Substitutions in a minibinder against chloramphenicol acetyltransferase

How does a small protein grip a surface where greasy side chains lie among charged ones? That was the problem posed by this site on chloramphenicol acetyltransferase from Gammaproteobacteria. A helix, with neighbouring strands and loops, offered isoleucine, alanine and proline mixed in with lysines and a glutamate. A binder had to cover the nonpolar surface without paying too much to strip water from the charges.

The target sequence was: MSNYQIIELANWPRAEHFKFYQLATHPWFNIIADIDANNLLAYCKNKQLSFFHAYLYLTQVVINELEPFKLRIVDNEVRLYEKIKVSCAILADDEMMRFCGFPYANSFSDFDKKARIAQETAKASPFVASQFVGGEKAQDEVHMSVIPWVSFSSFTNARNTAAIDSIPKIVYGKATRTMQGLMMPLSVEVHHGVMDGLYVGRFFERIQQLFNEPETYLVD

The starting design, a 65-residue minibinder, was: SDYPNNPEKAYELKLELLKLARRFLKAGDYEKYEEARSILLAVLFDEDGNVEIYDKAVEFVAANQ

Co-folded model of the target and the binder:
């Protein structure tokens, strides 16, 4: 289980912003921008690596580098988790969705190896709605989706708007060849109580850097 | 050798658990399916090399061959 510490609101510079956004009925905001996947896709093809597992892993890396993405609001506490895993909706052979958790790994090779088993386990499992409704959510995750059929310009995540849910939602779309490069839409939706647009901007800058330098960030 | 400290054997154990889970699900043995799945996920997400988790997995595979 991932360790966390509780943020002491009295000493937290963001405490007043946090209190303000606890009053909001819709405290989430979403930013969509394209990222250039040319170098990452070319590297994965050349090395016969999973492009999907590659950008899941790079997302895990960036999430864990950015403290606000590791903050969670639980029972009016703000928790800072030490380590965040990724989970992703994936398509099973029956063309229906399955939720798949991906074990944390410190290297891409280890991540990829575990991800193959995790993905096959999730695809083999039936979807049981009662496992995902009304129960305690694992807080040491980000929730991802992949829409590989659409180069979207807008995206809205389905959610229970009555729940306090500070888990970031991250969605990758279809990479499309353009004059600017191989452009892949990326949707980042976060709880405004734990961060502002600055850190979403830092997420986009950092993930783009990792996508541009796979020989650095996918190698052990 | 010790399963938590042997990556190749640990990987093979995970594959065997996955095969068992698929077999039980196809046969409609949902209790055994859920047991196999639970054991597989415990091993898959274990970061500490917990010998008890791996021992349980080895025993389960042996009992259901």
């Amino acid at each position: 289980m991932s360790n966390y510490q509780i943020i002491e609101l009295a000493n937290w510079p963001r405490a007043e912003h946090f209190k303000f956004y606890q009053l909001a009925t819709h405290p989430w905001f979403n930013i969509i921008a394209d990222i250039d996947a040319n170098n990452l896709l070319a590297y994965c093809k050349n090395k016969q690596l999973s492009f999907f597992h590659a950008y899941l892993y790079l997302t895990q890396v960036v999430i864990n580098e950015l403290e606000p993405f590791k903050l969670r609001i639980v029972d009016n506490e703000v928790r800072l988790y030490e380590k965040i895993k990724v989970s992703c909706a994936i398509l099973a052979d029956d063309e229906m969705m399955r939720f798949c958790g991906f074990p944390y790994a410190n290297s891409f090779s280890d991540f990829d190896k575990k991800a193959r088993i995790a993905q096959e386990t999730a695809k083999a499992s039936p979807f049981v709605a009662s496992q995902f409704v009304g129960g305690e959510k694992a807080q040491d995750e980000v929730h991802m989706s992949v829409i590989p059929w659409v180069s979207f310009s807008s995206f809205t995540n389905a959610r229970n708007t009555a729940a306090i849910d500070s888990i970031p939602k991250i969605v990758y779309g279809k990479a499309t060849r353009t004059m600017q490069g191989l452009m892949m839409p990326l949707s980042v939706e976060v709880h405004h109580g734990v961060m502002d647009g600055l850190y979403v901007g830092r997420f986009f800058e950092r993930i783009q850097q990792l996508f541009n330098e796979p020989e650095t960030y996918l190698v052990d | 050798s010790d399963y938590p400290n042997n990556p190749e054997k640990a990987y093979e154990l995970k594959l065997e658990l996955l095969k068992l889970a698929r077999r039980f699900l196809k046969a409609g043995d949902y209790e055994k399916y859920e047991e196999a799945r639970s054991i597989l996920l415990a091993v898959l997400f274990d970061e500490d090399g917990n010998v008890e988790i791996y021992d349980k997995a080895v025993e389960f595979v042996a009992a259901n061959q």

Every structure and outcome described here was computed, and none was measured. Each mutant was made from the current lead, initially the starting design, and compared with it. All substitutions were in the binder.

1. Y11R replaced a tyrosine in helix 1 that rested against the target's K113 and I117. The mutant came out far behind in the prediction, and it had no reliable docked arrangement. Arginine probably gave up a flat packing surface while bringing positive charge near that lysine.

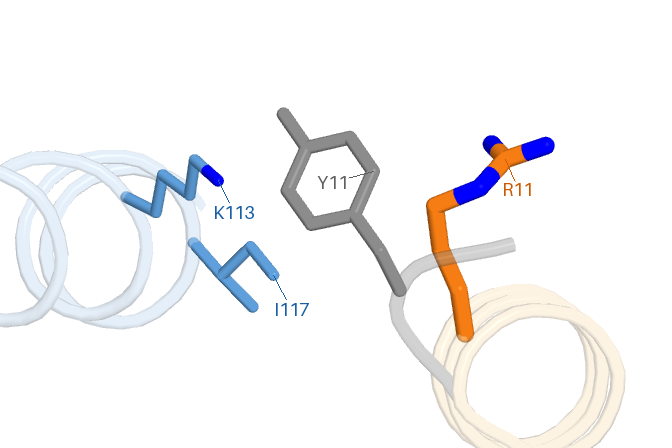
Y11R is shown beside target K113 and I117, with the old side chain in gray, the new one in orange and target residues in blue. These views use one predicted model apiece and draw its polar contacts as dashes; only those that persist from model to model count as bonds in the text.

2. L40M changed a helix 2 leucine that touched target T121, while E47Q changed a loop glutamate that formed a salt bridge with target K83. Together they were predicted to be severely damaging. The binder could not be placed with confidence. Neutralizing the glutamate and introducing a more flexible methionine were both plausible costs, but their effects could not be separated.

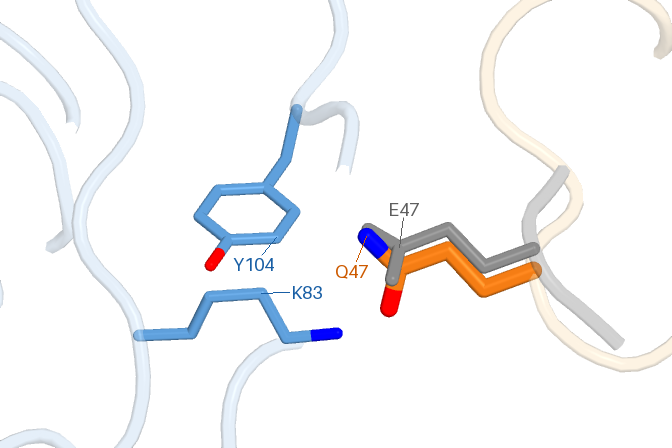
E47Q is shown near target K83 and Y104, with the mutant laid onto the earlier design's pose.

3. R37V and L44P both fell in helix 2, where R37 hydrogen-bonded to target S125 and L44 nestled among target P103, K114, I117 and A118. In the prediction this pair finished far behind, leaving the binding geometry uncertain. Proline was a natural suspect because it breaks a helix's backbone hydrogen bonding, although the valine may have contributed.

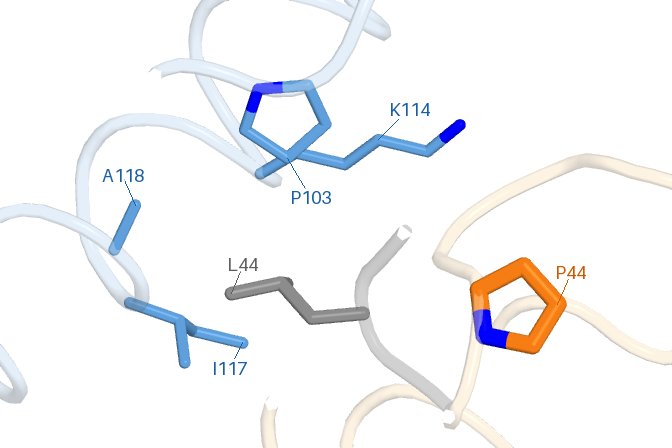
L44P is overlaid on the earlier design's pose among target P103, K114, I117 and A118.

4. L44F put an aromatic ring in place of that same leucine, between the target's P103 and its helix. This was predicted to be highly damaging, and no dependable complex emerged. Since phenylalanine is also hydrophobic, the likely difficulty was shape: a broad, rigid ring in a space suited to leucine.

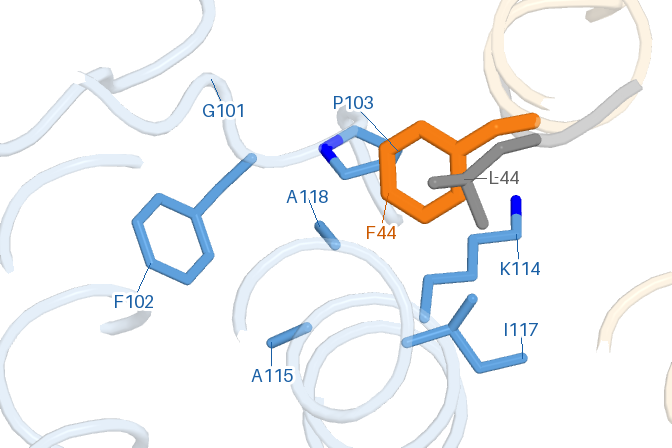
L44F is overlaid on the earlier design's pose, with target residues including P103, K114, I117 and A118.

5. L15F enlarged a helix 1 leucine that lay against target I117. The mutant came out behind in the prediction. Its placement was too uncertain for new contacts to be read, but the ring may have been too bulky beside the isoleucine.

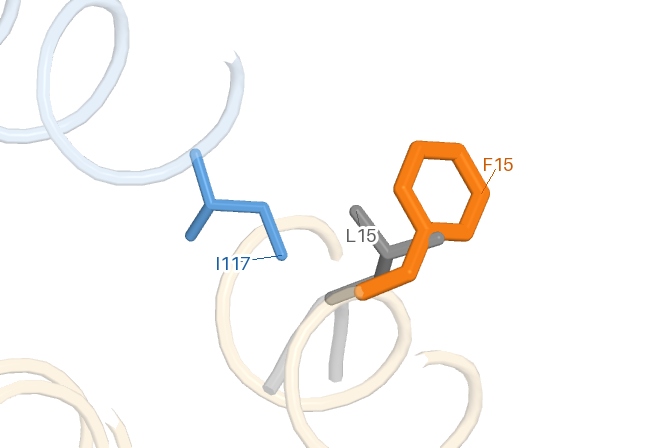
L15F is shown next to target I117.

6. L15V shortened the same leucine beside target I117. It was predicted to be tolerated, with essentially no change, and the starting design remained the current lead. Valine only grazed I117, suggesting that this position could spare some contact more easily than it could accept extra bulk.

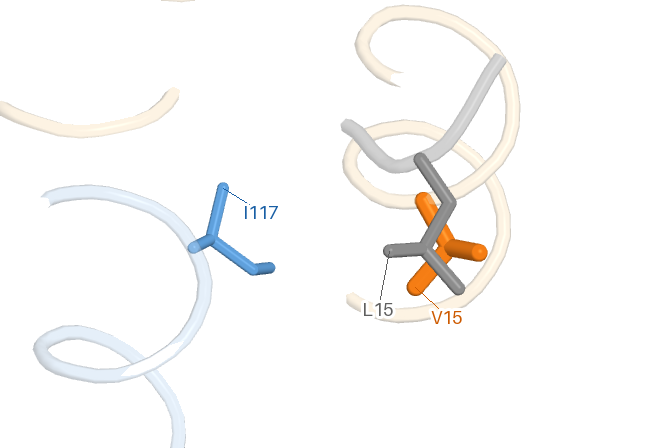
L15V is shown next to target I117.

7. Y33F removed the hydroxyl from a helix 2 tyrosine that hydrogen-bonded to target S125 and leaned on P126. The substitution was predicted to be advantageous, and this mutant became the current lead. Phenylalanine lay against both loop residues without the hydrogen bond. A hydroxyl must shed water to enter an interface, and here the bond may not have repaid that cost.

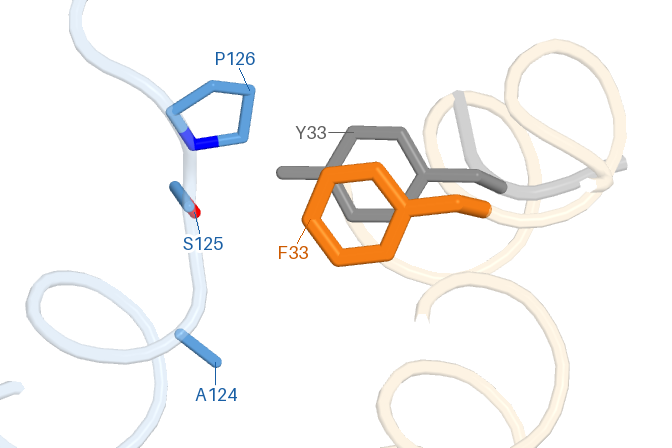
Y33F is shown with target A124, S125 and P126.

8. K14F exchanged a helix 1 lysine, in contact with target I117, for phenylalanine. This mutant came out ahead in the prediction, so K14F joined Y33F in the current lead. The ring kept the I117 contact and also reached target K114. Lysine has a long hydrocarbon stem on which a ring can rest, so better packing was a plausible explanation, as was removing positive charge near the target's lysines.

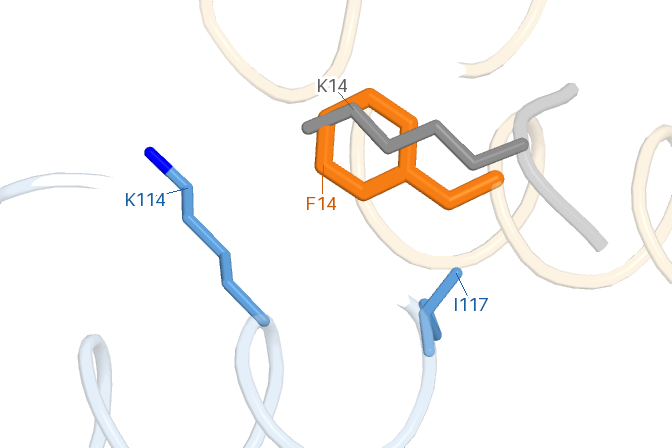
K14F is shown with target K114 and I117.

9. Y11E replaced the tyrosine on target K113 and I117, and F45Y added a hydroxyl to a helix 2 ring seated against target K85, G101, F102 and P103. The combination was predicted to be very damaging, with no trustworthy pose. Glutamate may have covered the isoleucine poorly, and the hydroxyl may have disturbed the ring's seat, but this mutant alone could not apportion the loss.

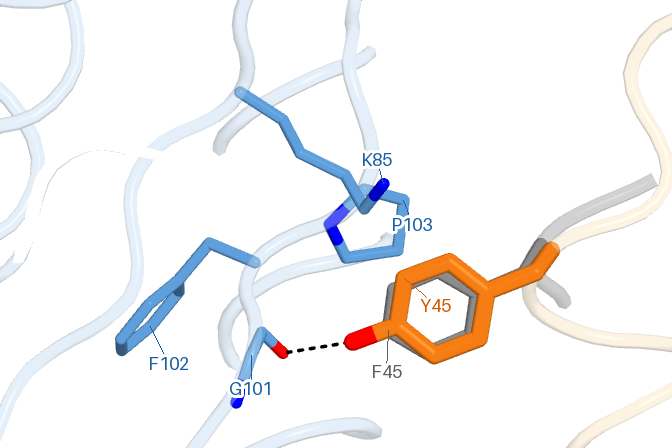
F45Y is shown among target K85, G101, F102 and P103.

10. L41F enlarged a helix 2 leucine that touched target T121 in the current lead. The prediction put this mutant behind. Phenylalanine still met T121, and the binder's L18 gained a contact with that threonine, so the contacts did not explain the result.

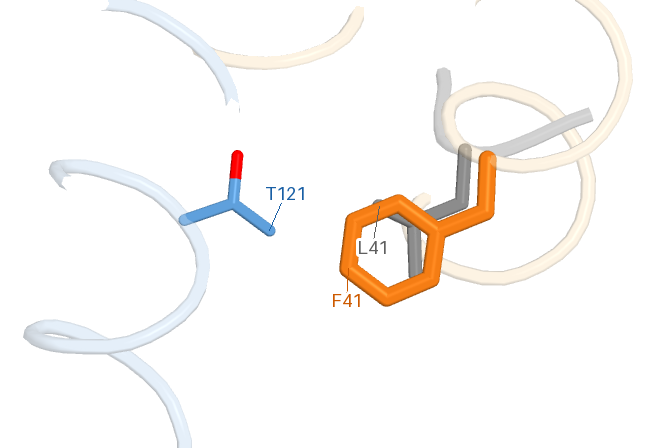
L41F is shown beside target T121.

11. E47H replaced the loop glutamate paired with target K83. It was predicted to be severely damaging, and the binder's position became uncertain. Histidine cannot supply the negative charge, so loss of the salt bridge was the likely cause. The earlier double mutant containing E47Q was consistent with that reading.

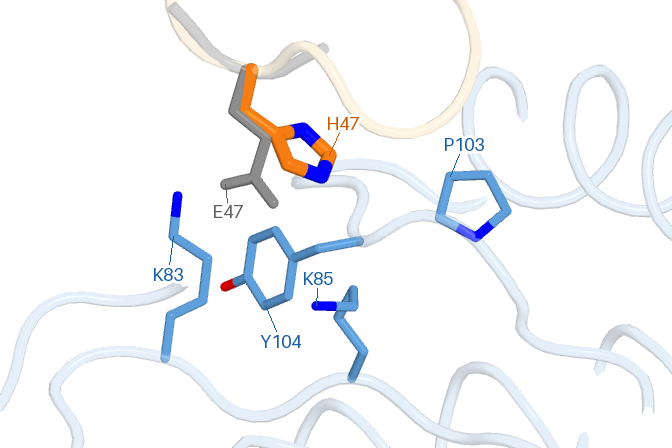
E47H is overlaid on the earlier design's pose near target K83, K85, P103 and Y104.

12. F45Y, now on its own, altered the ring that contacted target K85, G101, F102 and P103. The mutant came out far behind in the prediction. Tyrosine hydrogen-bonded to the backbone of G101 and still lay against G101 and P103, but lost K85 and F102. Accommodating the hydroxyl apparently cost more in packing than the bond returned. This substitution could therefore have sufficed for the loss in mutant 9, leaving the effect of Y11E unresolved.

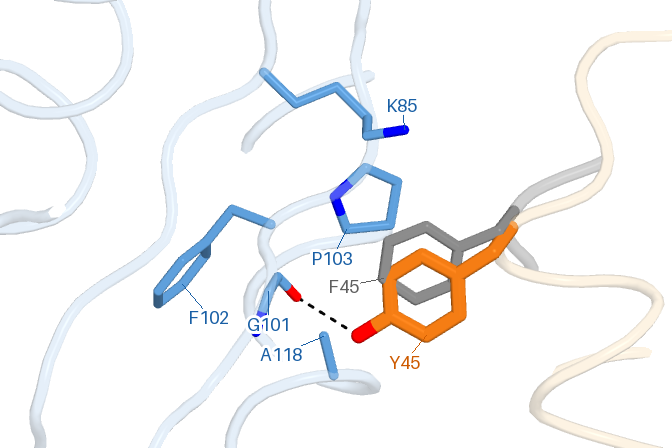
F45Y is shown with target K85, G101, F102, P103 and A118.

13. L18N put a small amide in place of a helix 1 leucine that rested on target E120. The predicted damage was large, and no convincing docked structure resulted. A polar group was probably a poor replacement for hydrocarbon against the glutamate's stem, and asparagine also tends to destabilize helices.

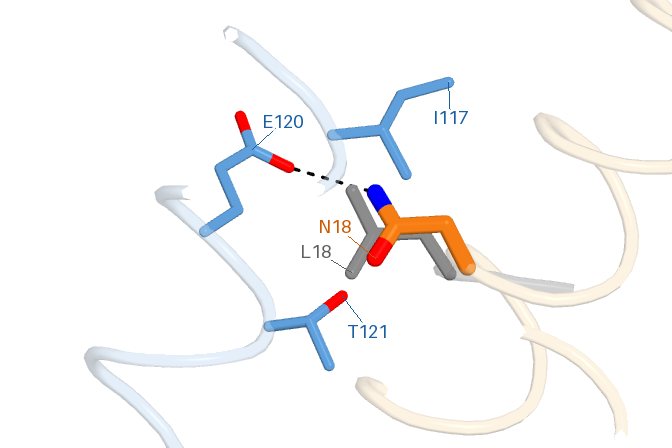
L18N is shown near target I117, E120 and T121.

14. A21V and L25A came together in helix 1, where A21 had no consistent target contact and L25 only brushed target A124. The pair was predicted to be advantageous, and both substitutions passed into the current lead. V21 and A25 each made only glancing contact with A124, which explained little. Redistributing bulk may have helped the helices settle together, but neither substitution could be credited alone.

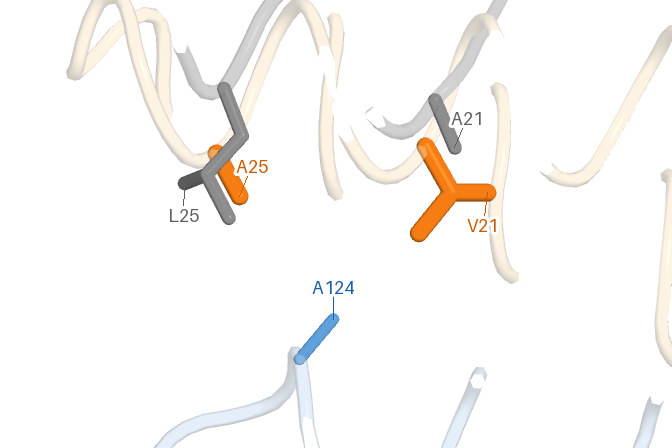
A21V and L25A are shown beside target A124.

15. L40F enlarged a helix 2 leucine that now contacted both I117 and T121 of the target. This mutant fell far behind in the prediction and could not be docked reliably. The space against the target helix probably suited leucine's shape too closely to admit a ring.

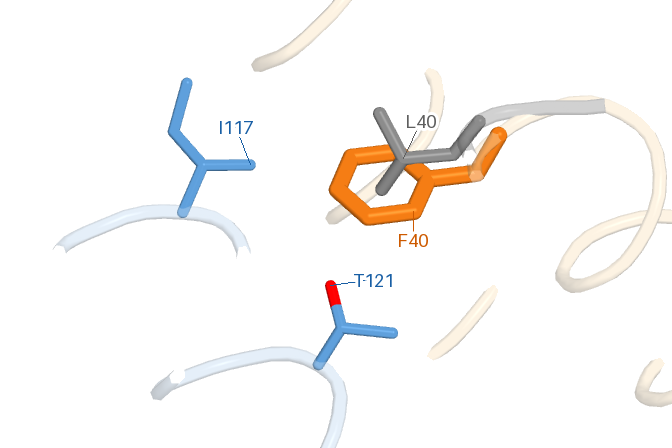
L40F is shown with target I117 and T121.

16. F33I replaced the ring lying across target A124, S125 and P126, while L40N replaced the leucine on target I117 and T121. The pair was predicted to be heavily damaging, with no well-defined complex. Losing the flat ring, putting an amide against nonpolar surface, or both could have been responsible.

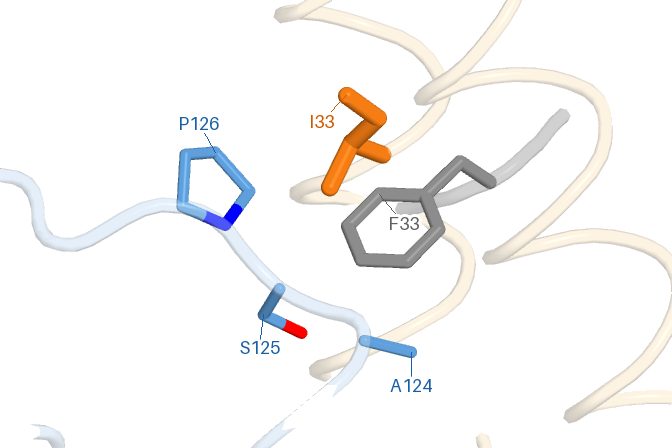
F33I is shown with target A124, S125 and P126.

17. Y11F removed the hydroxyl from the ring on target K113 and I117, and L18E put a charge in place of the leucine on target E120. The mutant came out far behind in the prediction. F11 kept the tyrosine's contacts, while E18 touched I117 and sat close to the negative E120. Elsewhere, the binder's F14 lost target K114, and its R37 lost target T121. Repulsion between the glutamates seemed the likeliest explanation, though neither substitution was tested alone.

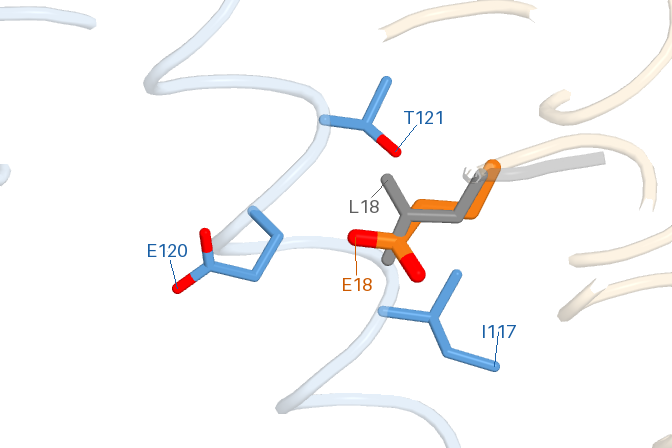
L18E is shown near target I117, E120 and T121.

The best design overall was mutant 14, which carried K14F, A21V, L25A and Y33F. It came out far ahead of the starting design in the prediction, and its interface was modelled with confidence.

Its sequence was: SDYPNNPEKAYELFLELLKLVRRFAKAGDYEKFEEARSILLAVLFDEDGNVEIYDKAVEFVAANQ

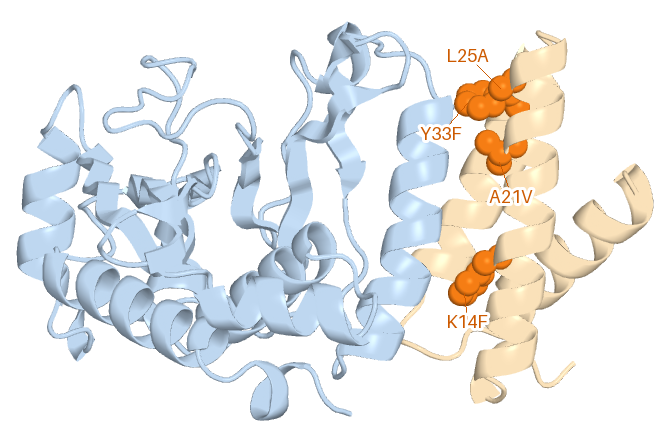
The whole final complex is shown with the target in pale blue, the binder in pale orange and the side chains that differ from the start as orange spheres.

What, then, did this target want from a binder? Along the target helix, the predictions favored largely nonpolar side chains, even beside charged residues. On binder helix 1, that meant aromatic rings at 11 and 14 over target I117 and the nearby lysines, leucine or valine at 15, and leucine at 18 against target E120. The binder's R22 kept a salt bridge to E120, although it was never varied. Valine at 21 and alanine at 25 were favored as a pair.

On binder helix 2, the predictions favored leucines at 40, 41 and 44, with phenylalanine at 33 against target A124 to P126 and at 45 against target K85 and G101 to P103. In the following loop, they favored glutamate at 47 opposite target K83.

The predictions argued against phenylalanine at binder positions 15, 40, 41 and 44, arginine at 11, polar residues at 18, loss of the charge at 47 and probably proline within helix 2. At both 33 and 45 they preferred a plain ring to tyrosine, even though tyrosine offered a hydrogen bond.